# Substitutions in a minibinder against a hydrogenase maturation protease

The starting design is a 63-residue minibinder that lays its first strand alongside a strand of its target, a hydrogenase maturation protease from a Deltaproteobacteria bacterium. All structures here are predicted, and every binding outcome is computed from them rather than measured.

Target sequence: MKMAKNIILGIGNLLMKDDGIGIHIVNRLNEIDLPKGIEAIDGATFTLDLLPIFQEAEKILIVDAVKGGGPPGSIYYLTPQNLKDEKSRILSLHQIGFLDVIETAKELGYCADIRILGVEPHDISWGMELSDTLDKKFDDILDAVLHYMDKFLLNNSKELS

Starting binder: MVEIWVPLPADISPEDLDRAIDALAERLKGNFDVPPGVPVEVRRARSGKTIFVIFVLRPKRDQ

Predicted complex (target, then binder):
Amino acid sequence: MKMAKNIILGIGNLLMKDDGIGIHIVNRLNEIDLPKGIEAIDGATFTLDLLPIFQEAEKILIVDAVKGGGPPGSIYYLTPQNLKDEKSRILSLHQIGFLDVIETAKELGYCADIRILGVEPHDISWGMELSDTLDKKFDDILDAVLHYMDKFLLNNSKELS
Amino acid sequence: MVEIWVPLPADISPEDLDRAIDALAERLKGNFDVPPGVPVEVRRARSGKTIFVIFVLRPKRDQ
Repeated sequence: MKMAKNIILGIGNLLMKDDGIGIHIVNRLNEIDLPKGIEAIDGATFTLDLLPIFQEAEKILIVDAVKGGGPPGSIYYLTPQNLKDEKSRILSLHQIGFLDVIETAKELGYCADIRILGVEPHDISWGMELSDTLDKKFDDILDAVLHYMDKFLLNNSKELS
Repeated sequence: MVEIWVPLPADISPEDLDRAIDALAERLKGNFDVPPGVPVEVRRARSGKTIFVIFVLRPKRDQ
């Protein structure tokens, strides 16, 4: 009997400053002990090579740069349907890629429960490091990822107060 | 349902905070396709020197 597999999946391009935020988060998560049954995976710029992850996981928390209209460092907890909504004005640079993989997995009979934790970028120009703005907020962003790891991947209900 | 954490300076005045919450709520409702006039749940949290305002939105397609 296989244990349930819960994934934190980082997506982004490390060559484009804040577009790498998801990868930076996963790299930090791999430096700590995560709860049993949770794995943090670097998804790079996202290809169909990630399909096995979507076939085997029960829950996936995707971390990605998302322009949702808040100030830089704003954090959006979303569903894939929120990104598909043509009347919304939220944008991920990689949403086409991972939405395609999600749909392919569904067509193959795999229905992982998926949430996206989007981070509002400040600067997505060419560069290997986060902008100063996101770098200063990195620990706050990591805390939000850990909060939704608890809430979504571990099924714990806690409110911030 | 969409949850949005917006970081604001801890030293923001109460008047500026109220204005920021009102402006952000309307902007975020528009971007996430929340019907006009639908109230938005707003929460506050502190992380170190950062105040987070947390918006809970229910887009039309989630209703």

Binder Glu3 and Trp5 pair through their backbones with target Tyr77 and Ile75, while their side chains reach a target helix around Tyr148. On one flank, binder Arg27, Asn31 and Phe32 meet the target loops around Gly68 and Arg89. On the other, binder Ser47, Thr50 and Phe52 gather around target Asp140. Each step modifies the template, meaning the best design so far.

## Step 1: p.Glu3Gln

Besides pairing with and resting against target Tyr77, binder Glu3 hydrogen-bonds to target Tyr148 and forms a salt bridge with Lys151. The amide is predicted to impair binding and is dropped. Gln3 keeps the strand pairing and the Tyr148 bond but loses the salt bridge and the packing against Tyr77, which suggests that the charge matters.

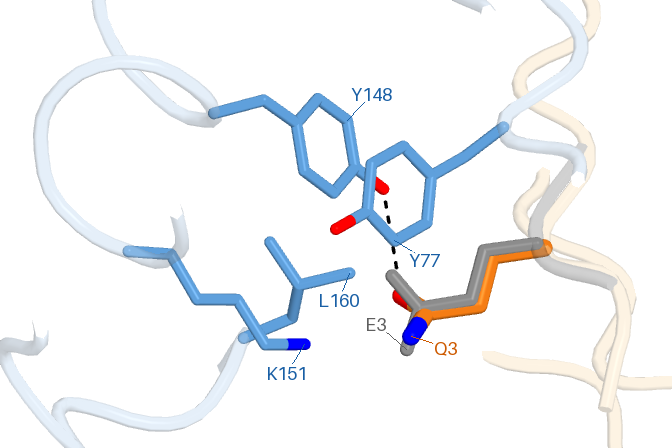
Binder p.Glu3Gln, with the old side chain gray, the new one orange, and target Tyr77, Tyr148, Lys151 and Leu160 blue. Each close-up shows one of several predicted models, with close polar atoms joined by dashes; the text follows the consensus of the predictions, so the two can differ.

## Step 2: p.Asp33Asn

Asp33, in a binder loop, touches target Lys87 and lies near the like-charged Asp85. Predicted affinity is about the same, so the template stays. Asn33 hydrogen-bonds to target Asp85 and touches Lys87 and Ser88. The chemistry looks friendlier, but the original repulsion may have cost little.

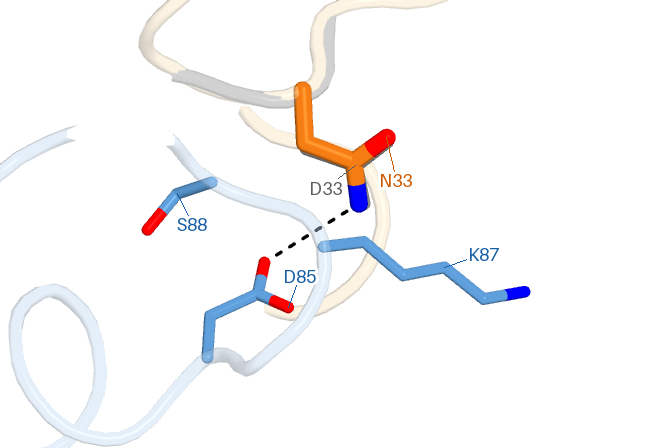
Binder p.Asp33Asn beside target Asp85, Lys87 and Ser88.

## Step 3: p.Phe32Gln/p.Asp33His

Binder Phe32 reaches from its loop to target Gly68, Tyr76, Leu78 and Ile90, while its neighbour Asp33 lies by target Asp85 and Lys87. The pair brings a large predicted loss and is discarded. The variant cannot be placed reliably on the target. A polar amide facing a hydrophobic patch is a plausible cause, although His33 may contribute.

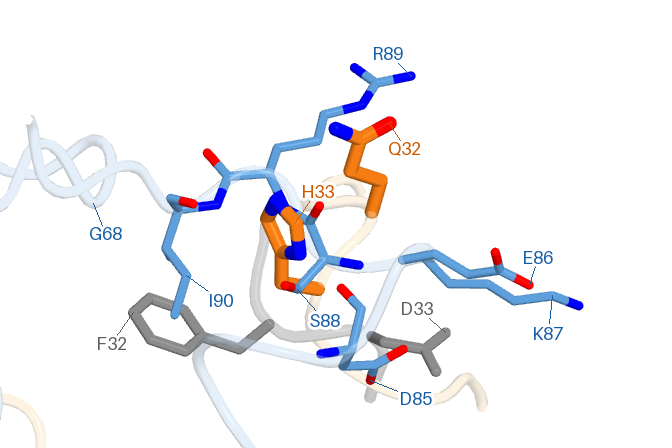
Binder p.Phe32Gln/p.Asp33His laid onto the template's pose, near target Gly68, Asp85, Lys87 and Ile90.

## Step 4: p.Trp5Phe/p.Phe52Arg

Binder Trp5 nestles among target Ile75, Ala144, His147, Tyr148 and Leu160 and hydrogen-bonds to Tyr148. Phe52, on the binder's third strand, leans on target Asp140. This variant scores below the template.

Phe5 keeps the strand pairing but lets go of the target helix. Arg52 trades target Asp140 for Ser161 and a salt bridge with Asp143, and binder Ser47 also loses its bond to Asp140. Either substitution could be responsible.

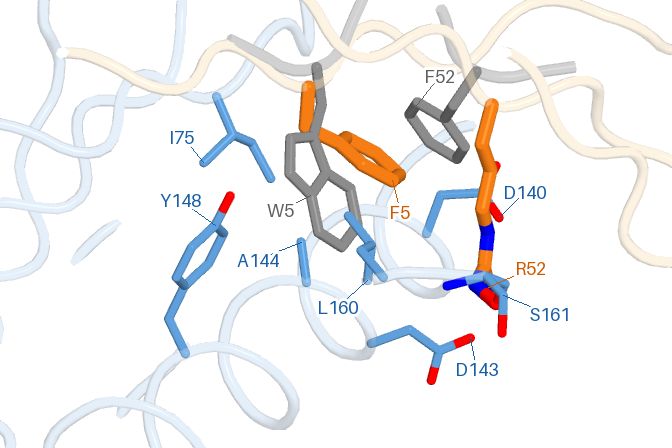
Binder p.Trp5Phe/p.Phe52Arg with target Ile75, Asp140, Asp143, Tyr148 and Ser161.

## Step 5: p.Arg61Lys

Arg61, in the binder's tail, touches target Asp85. Lysine leaves predicted binding essentially unchanged and is not adopted. It touches the same aspartate, so arginine's guanidinium group seems dispensable here. Binder Trp5 and Ala45 lose contact with target Leu160 at no evident cost.

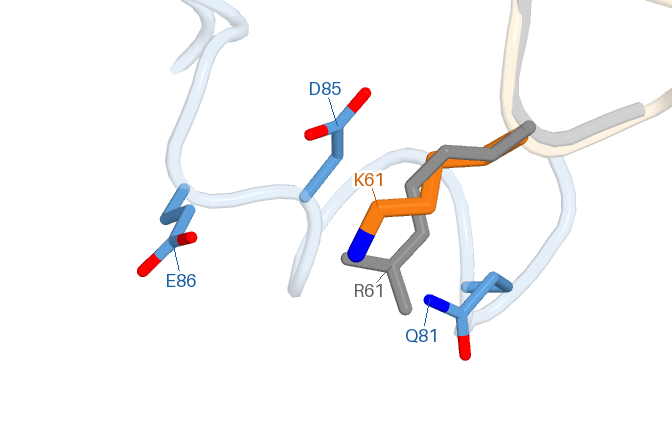
Binder p.Arg61Lys near target Gln81, Asp85 and Glu86.

## Step 6: p.Phe32Val

A small branched side chain replaces the binder ring that spans target Gly68, Tyr76, Leu78 and Ile90. The variant is expected to be a weaker binder, and Phe32 stays. Of that patch, Val32 reaches only Ile90, so hydrophobic character without sufficient size is apparently not enough.

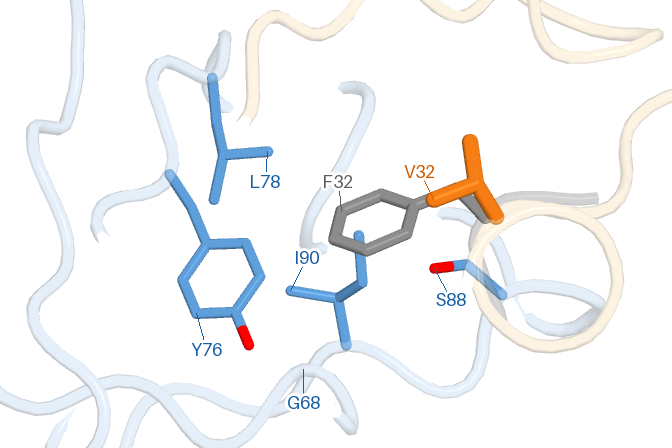
Binder p.Phe32Val facing target Gly68, Tyr76, Leu78 and Ile90.

## Step 7: p.Trp5Arg

The indole of binder Trp5, lodged between target Ile75 and the helix bearing Ala144, His147 and Tyr148, gives way to arginine. Predicted affinity is far lower, and the template stands. No dependable binding arrangement emerges, so there are no new contacts to inspect. A flexible, charged chain is probably a poor match for this largely nonpolar groove.

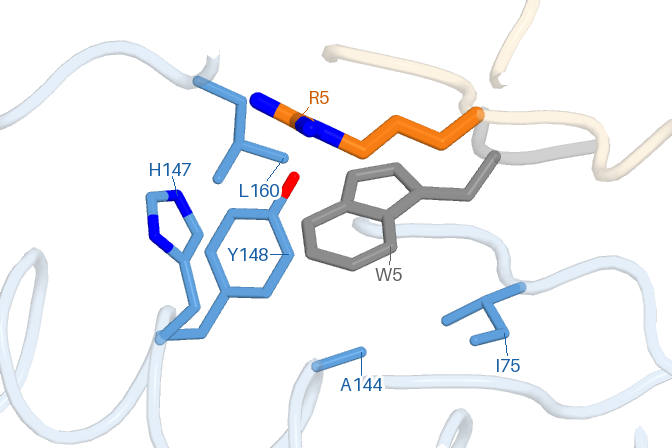
Binder p.Trp5Arg laid onto the template's pose, among target Ile75, Ala144, His147 and Tyr148.

## Step 8: p.Phe32Met/p.Arg61Tyr

Binder Phe32 covers the target's hydrophobic patch around Tyr76, and binder Arg61 touches target Asp85. Together the substitutions give a predicted loss, and neither is kept. Met32 holds target Tyr76 and Ile90 but misses Gly68 and Leu78, while Tyr61 touches target Gln81 and Asp85. Methionine may fit less snugly than a flat ring, though its effect cannot be separated from the tyrosine's.

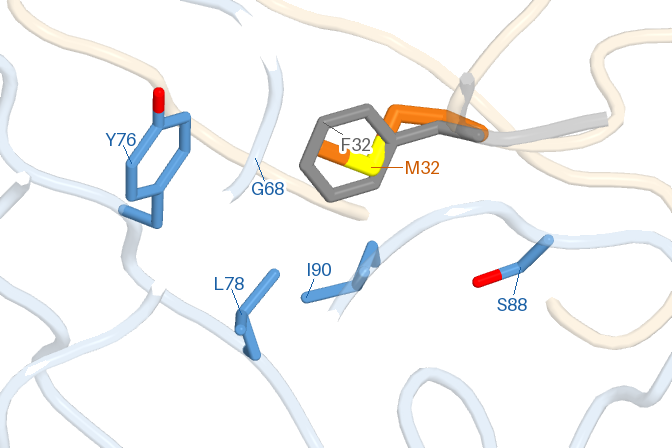
Binder p.Phe32Met against target Gly68, Tyr76, Leu78 and Ile90.

## Step 9: p.Phe32Gln/p.Arg61Lys

The same binder positions change again, the ring on the target's Tyr76 patch becoming glutamine and the arginine by target Asp85 becoming lysine. The design scores far below the template and has no trustworthy placement. Because p.Arg61Lys alone was neutral in step 5, glutamine is the likely cause, presumably because it offers a polar group where the patch favors a nonpolar face.

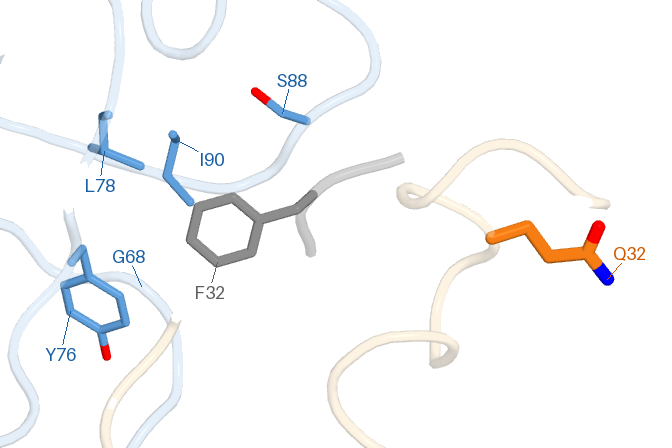
Binder p.Phe32Gln laid onto the template's pose, by target Gly68, Tyr76, Leu78 and Ile90.

## Step 10: p.Phe52Trp

Binder Phe52, which rests on target Asp140 from the third strand, becomes a larger aromatic. This is predicted to improve binding, and the variant becomes the template.

Trp52 still lies against target Asp140, now hydrogen-bonds to it and also reaches Ile75, while binder Thr50 gives up its own bond to Asp140. The indole probably suits this mixed site because it supplies both an NH for the carboxylate and extra surface for the isoleucine.

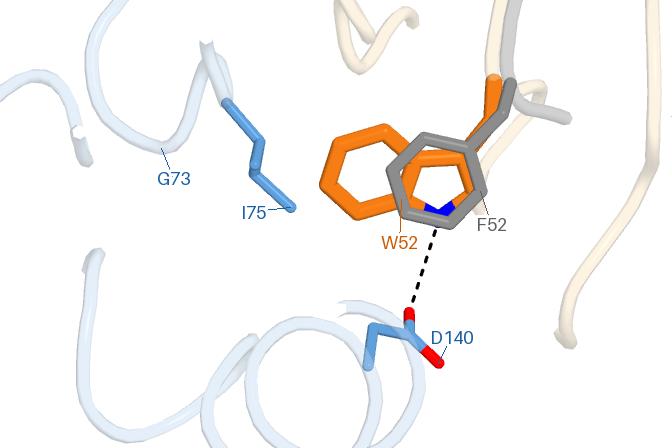
Binder p.Phe52Trp with target Gly73, Ile75 and Asp140.

## Step 11: p.Gly30Asp/p.Phe32Leu

Gly30, late in the binder's first helix, only grazes target Arg89, while binder Phe32 occupies its hydrophobic patch. Predicted affinity is lower than for the Trp52 template, which is retained. Asp30 makes a salt bridge with target Arg89, but Leu32 touches only target Ile90, as valine did. The lost ring packing may outweigh the new ion pair, although neither substitution is tested alone.

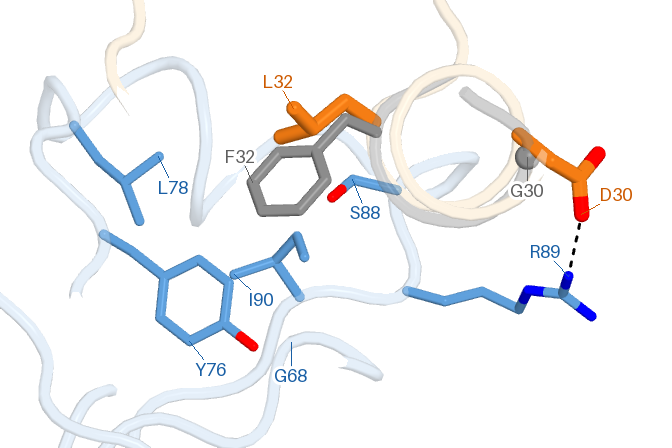
Binder p.Gly30Asp/p.Phe32Leu near target Tyr76, Leu78, Arg89 and Ile90.

## Step 12: p.Glu3Ser

Serine shortens the binder side chain that reaches target Tyr77, Tyr148 and Lys151. The result is a predicted loss, so Glu3 remains. Ser3 preserves only the backbone pairing with Tyr77. Taken with step 1, this suggests that the position needs a negative charge with enough reach to meet the lysine.

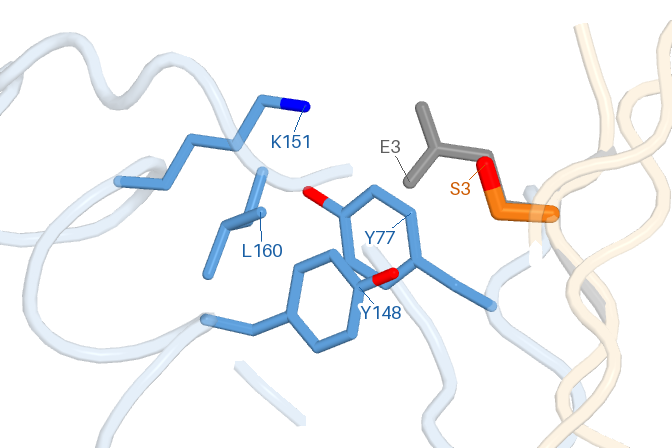
Binder p.Glu3Ser beside target Tyr77, Tyr148 and Lys151.

## Step 13: p.Asp62Glu

Asp62, near the binder's C terminus, just brushes target Asn82. The longer acid scores about level with the template and is not carried forward. Glu62 makes no lasting contact with the target, which would explain the indifference.

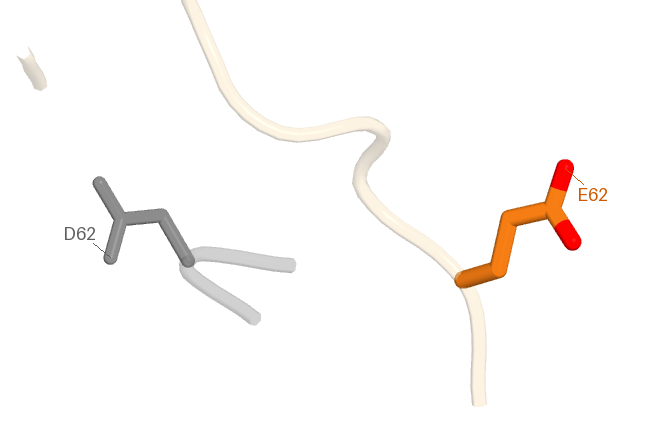
Binder p.Asp62Glu, with the old binder laid onto the new pose and no target residue close enough to draw.

## Step 14: p.Asn31Thr/p.Asp62Gln

Asn31 ends the binder's first helix, hydrogen-bonding to the backbones of target Gly68 and Arg89 and resting against the latter. Binder Asp62 skims target Asn82. The pair is predicted to impair binding and is set aside.

Thr31 keeps those bonds and adds one from its backbone to target Ser88. It also presses on target Gly68, which binder Phe32 no longer touches, while Gln62 finds no steady partner. These contacts do not clearly explain the loss.

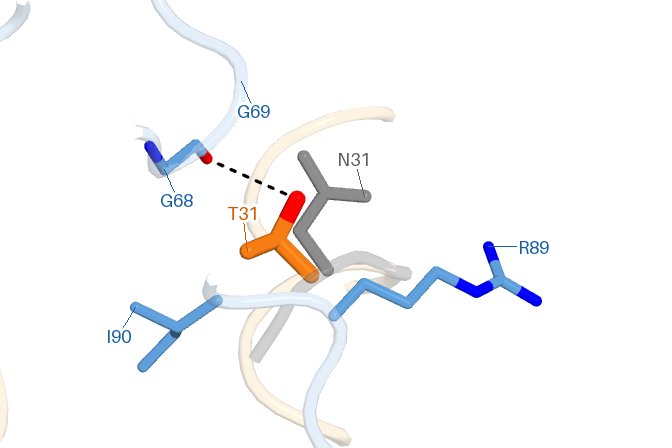
Binder p.Asn31Thr with target Gly68, Gly69, Arg89 and Ile90.

## Step 15: p.Asp18Ala/p.Arg19Ala

Asp18 and Arg19 sit in the binder's first helix, neither in sustained contact with the target. Replacing both gives a large predicted gain, and this becomes the template.

The alanines do not engage the target either, but contacts shift elsewhere. Binder Leu24 now meets target Pro71, binder Arg27 bonds to the backbone of target Gly70, and binder Glu3 rests against target Tyr148. Others lapse, including binder Trp5's packing against target Ile75 and binder Asn31's backbone bond to target Arg89. Alanine favors helices and may steady or reseat this one, but the contacts alone do not explain so large a gain, and neither substitution can be credited separately.

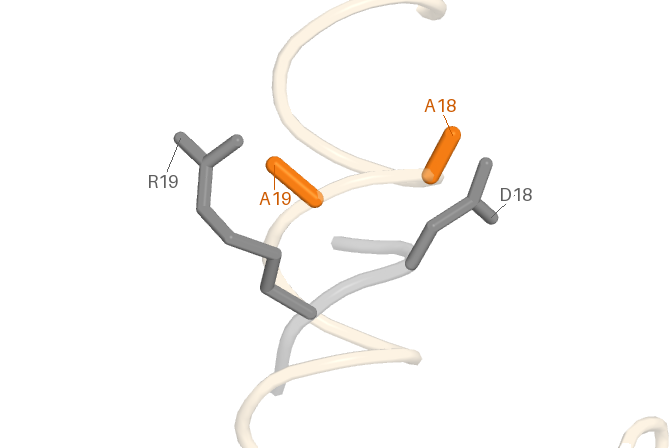
Binder p.Asp18Ala/p.Arg19Ala, with no target residue near enough to draw.

## Step 16: p.Asp62Lys

In the new template, binder Asp62 pairs through its backbone with target Lys87 and forms a salt bridge with Arg89. Reversing the charge leaves predicted affinity about where it was, and Asp62 stays. Lys62 keeps the backbone bond and lies against both target residues, so the salt bridge probably contributes little.

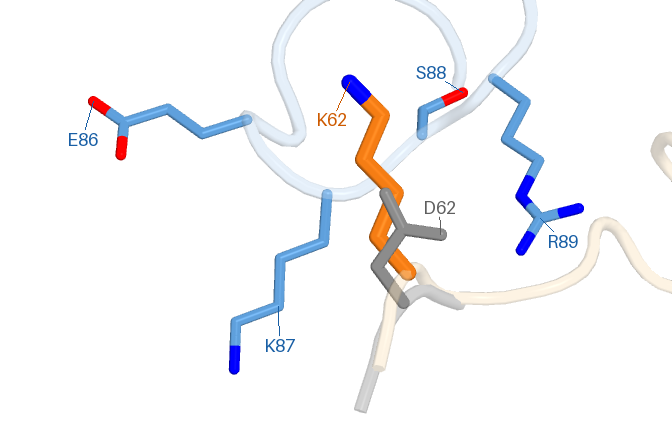
Binder p.Asp62Lys near target Glu86, Lys87, Ser88 and Arg89.

## The resulting design

The best design comes from step 15 and carries p.Asp18Ala/p.Arg19Ala/p.Phe52Trp. It is expected to be a much stronger binder than the starting design, and its interface is modelled with confidence.

Final binder: MVEIWVPLPADISPEDLAAAIDALAERLKGNFDVPPGVPVEVRRARSGKTIWVIFVLRPKRDQ

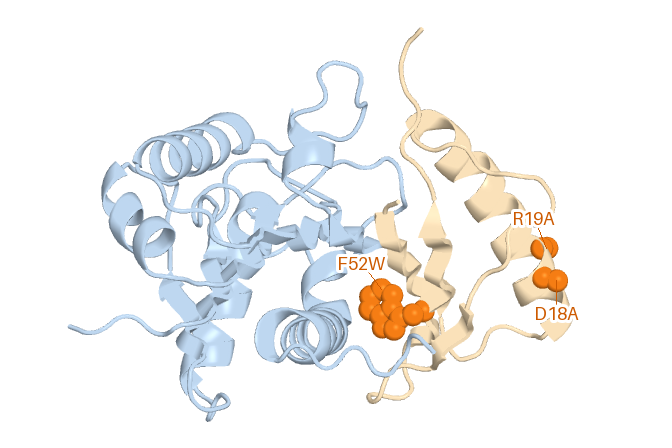
The final complex, with the target pale blue, the binder pale orange and the side chains that differ from the start as orange spheres.

## What this target wants from a binder

The predictions favor a binder strand paired with target Ile75 and Tyr77, supported by aromatic side chains. Binder position 5 does best with tryptophan against the target's Tyr148 helix, position 32 with phenylalanine on target Tyr76 and Ile90, and position 52 with tryptophan spanning target Ile75 and Asp140. At binder position 3, they favor glutamate reaching target Lys151. Away from the interface, they strongly favor alanines together at binder positions 18 and 19.

The substitutions to avoid, on these predictions, are arginine at binder position 5, glutamine or serine at 3, and aliphatic or especially polar replacements for Phe32. Keeping binder Asn31 is prudent, though it was never changed alone. Single substitutions at binder positions 33, 61 and 62 make little predicted difference, so adjusting those peripheral polar contacts appears to offer less than attending to the aromatic packing and the binder's own helix.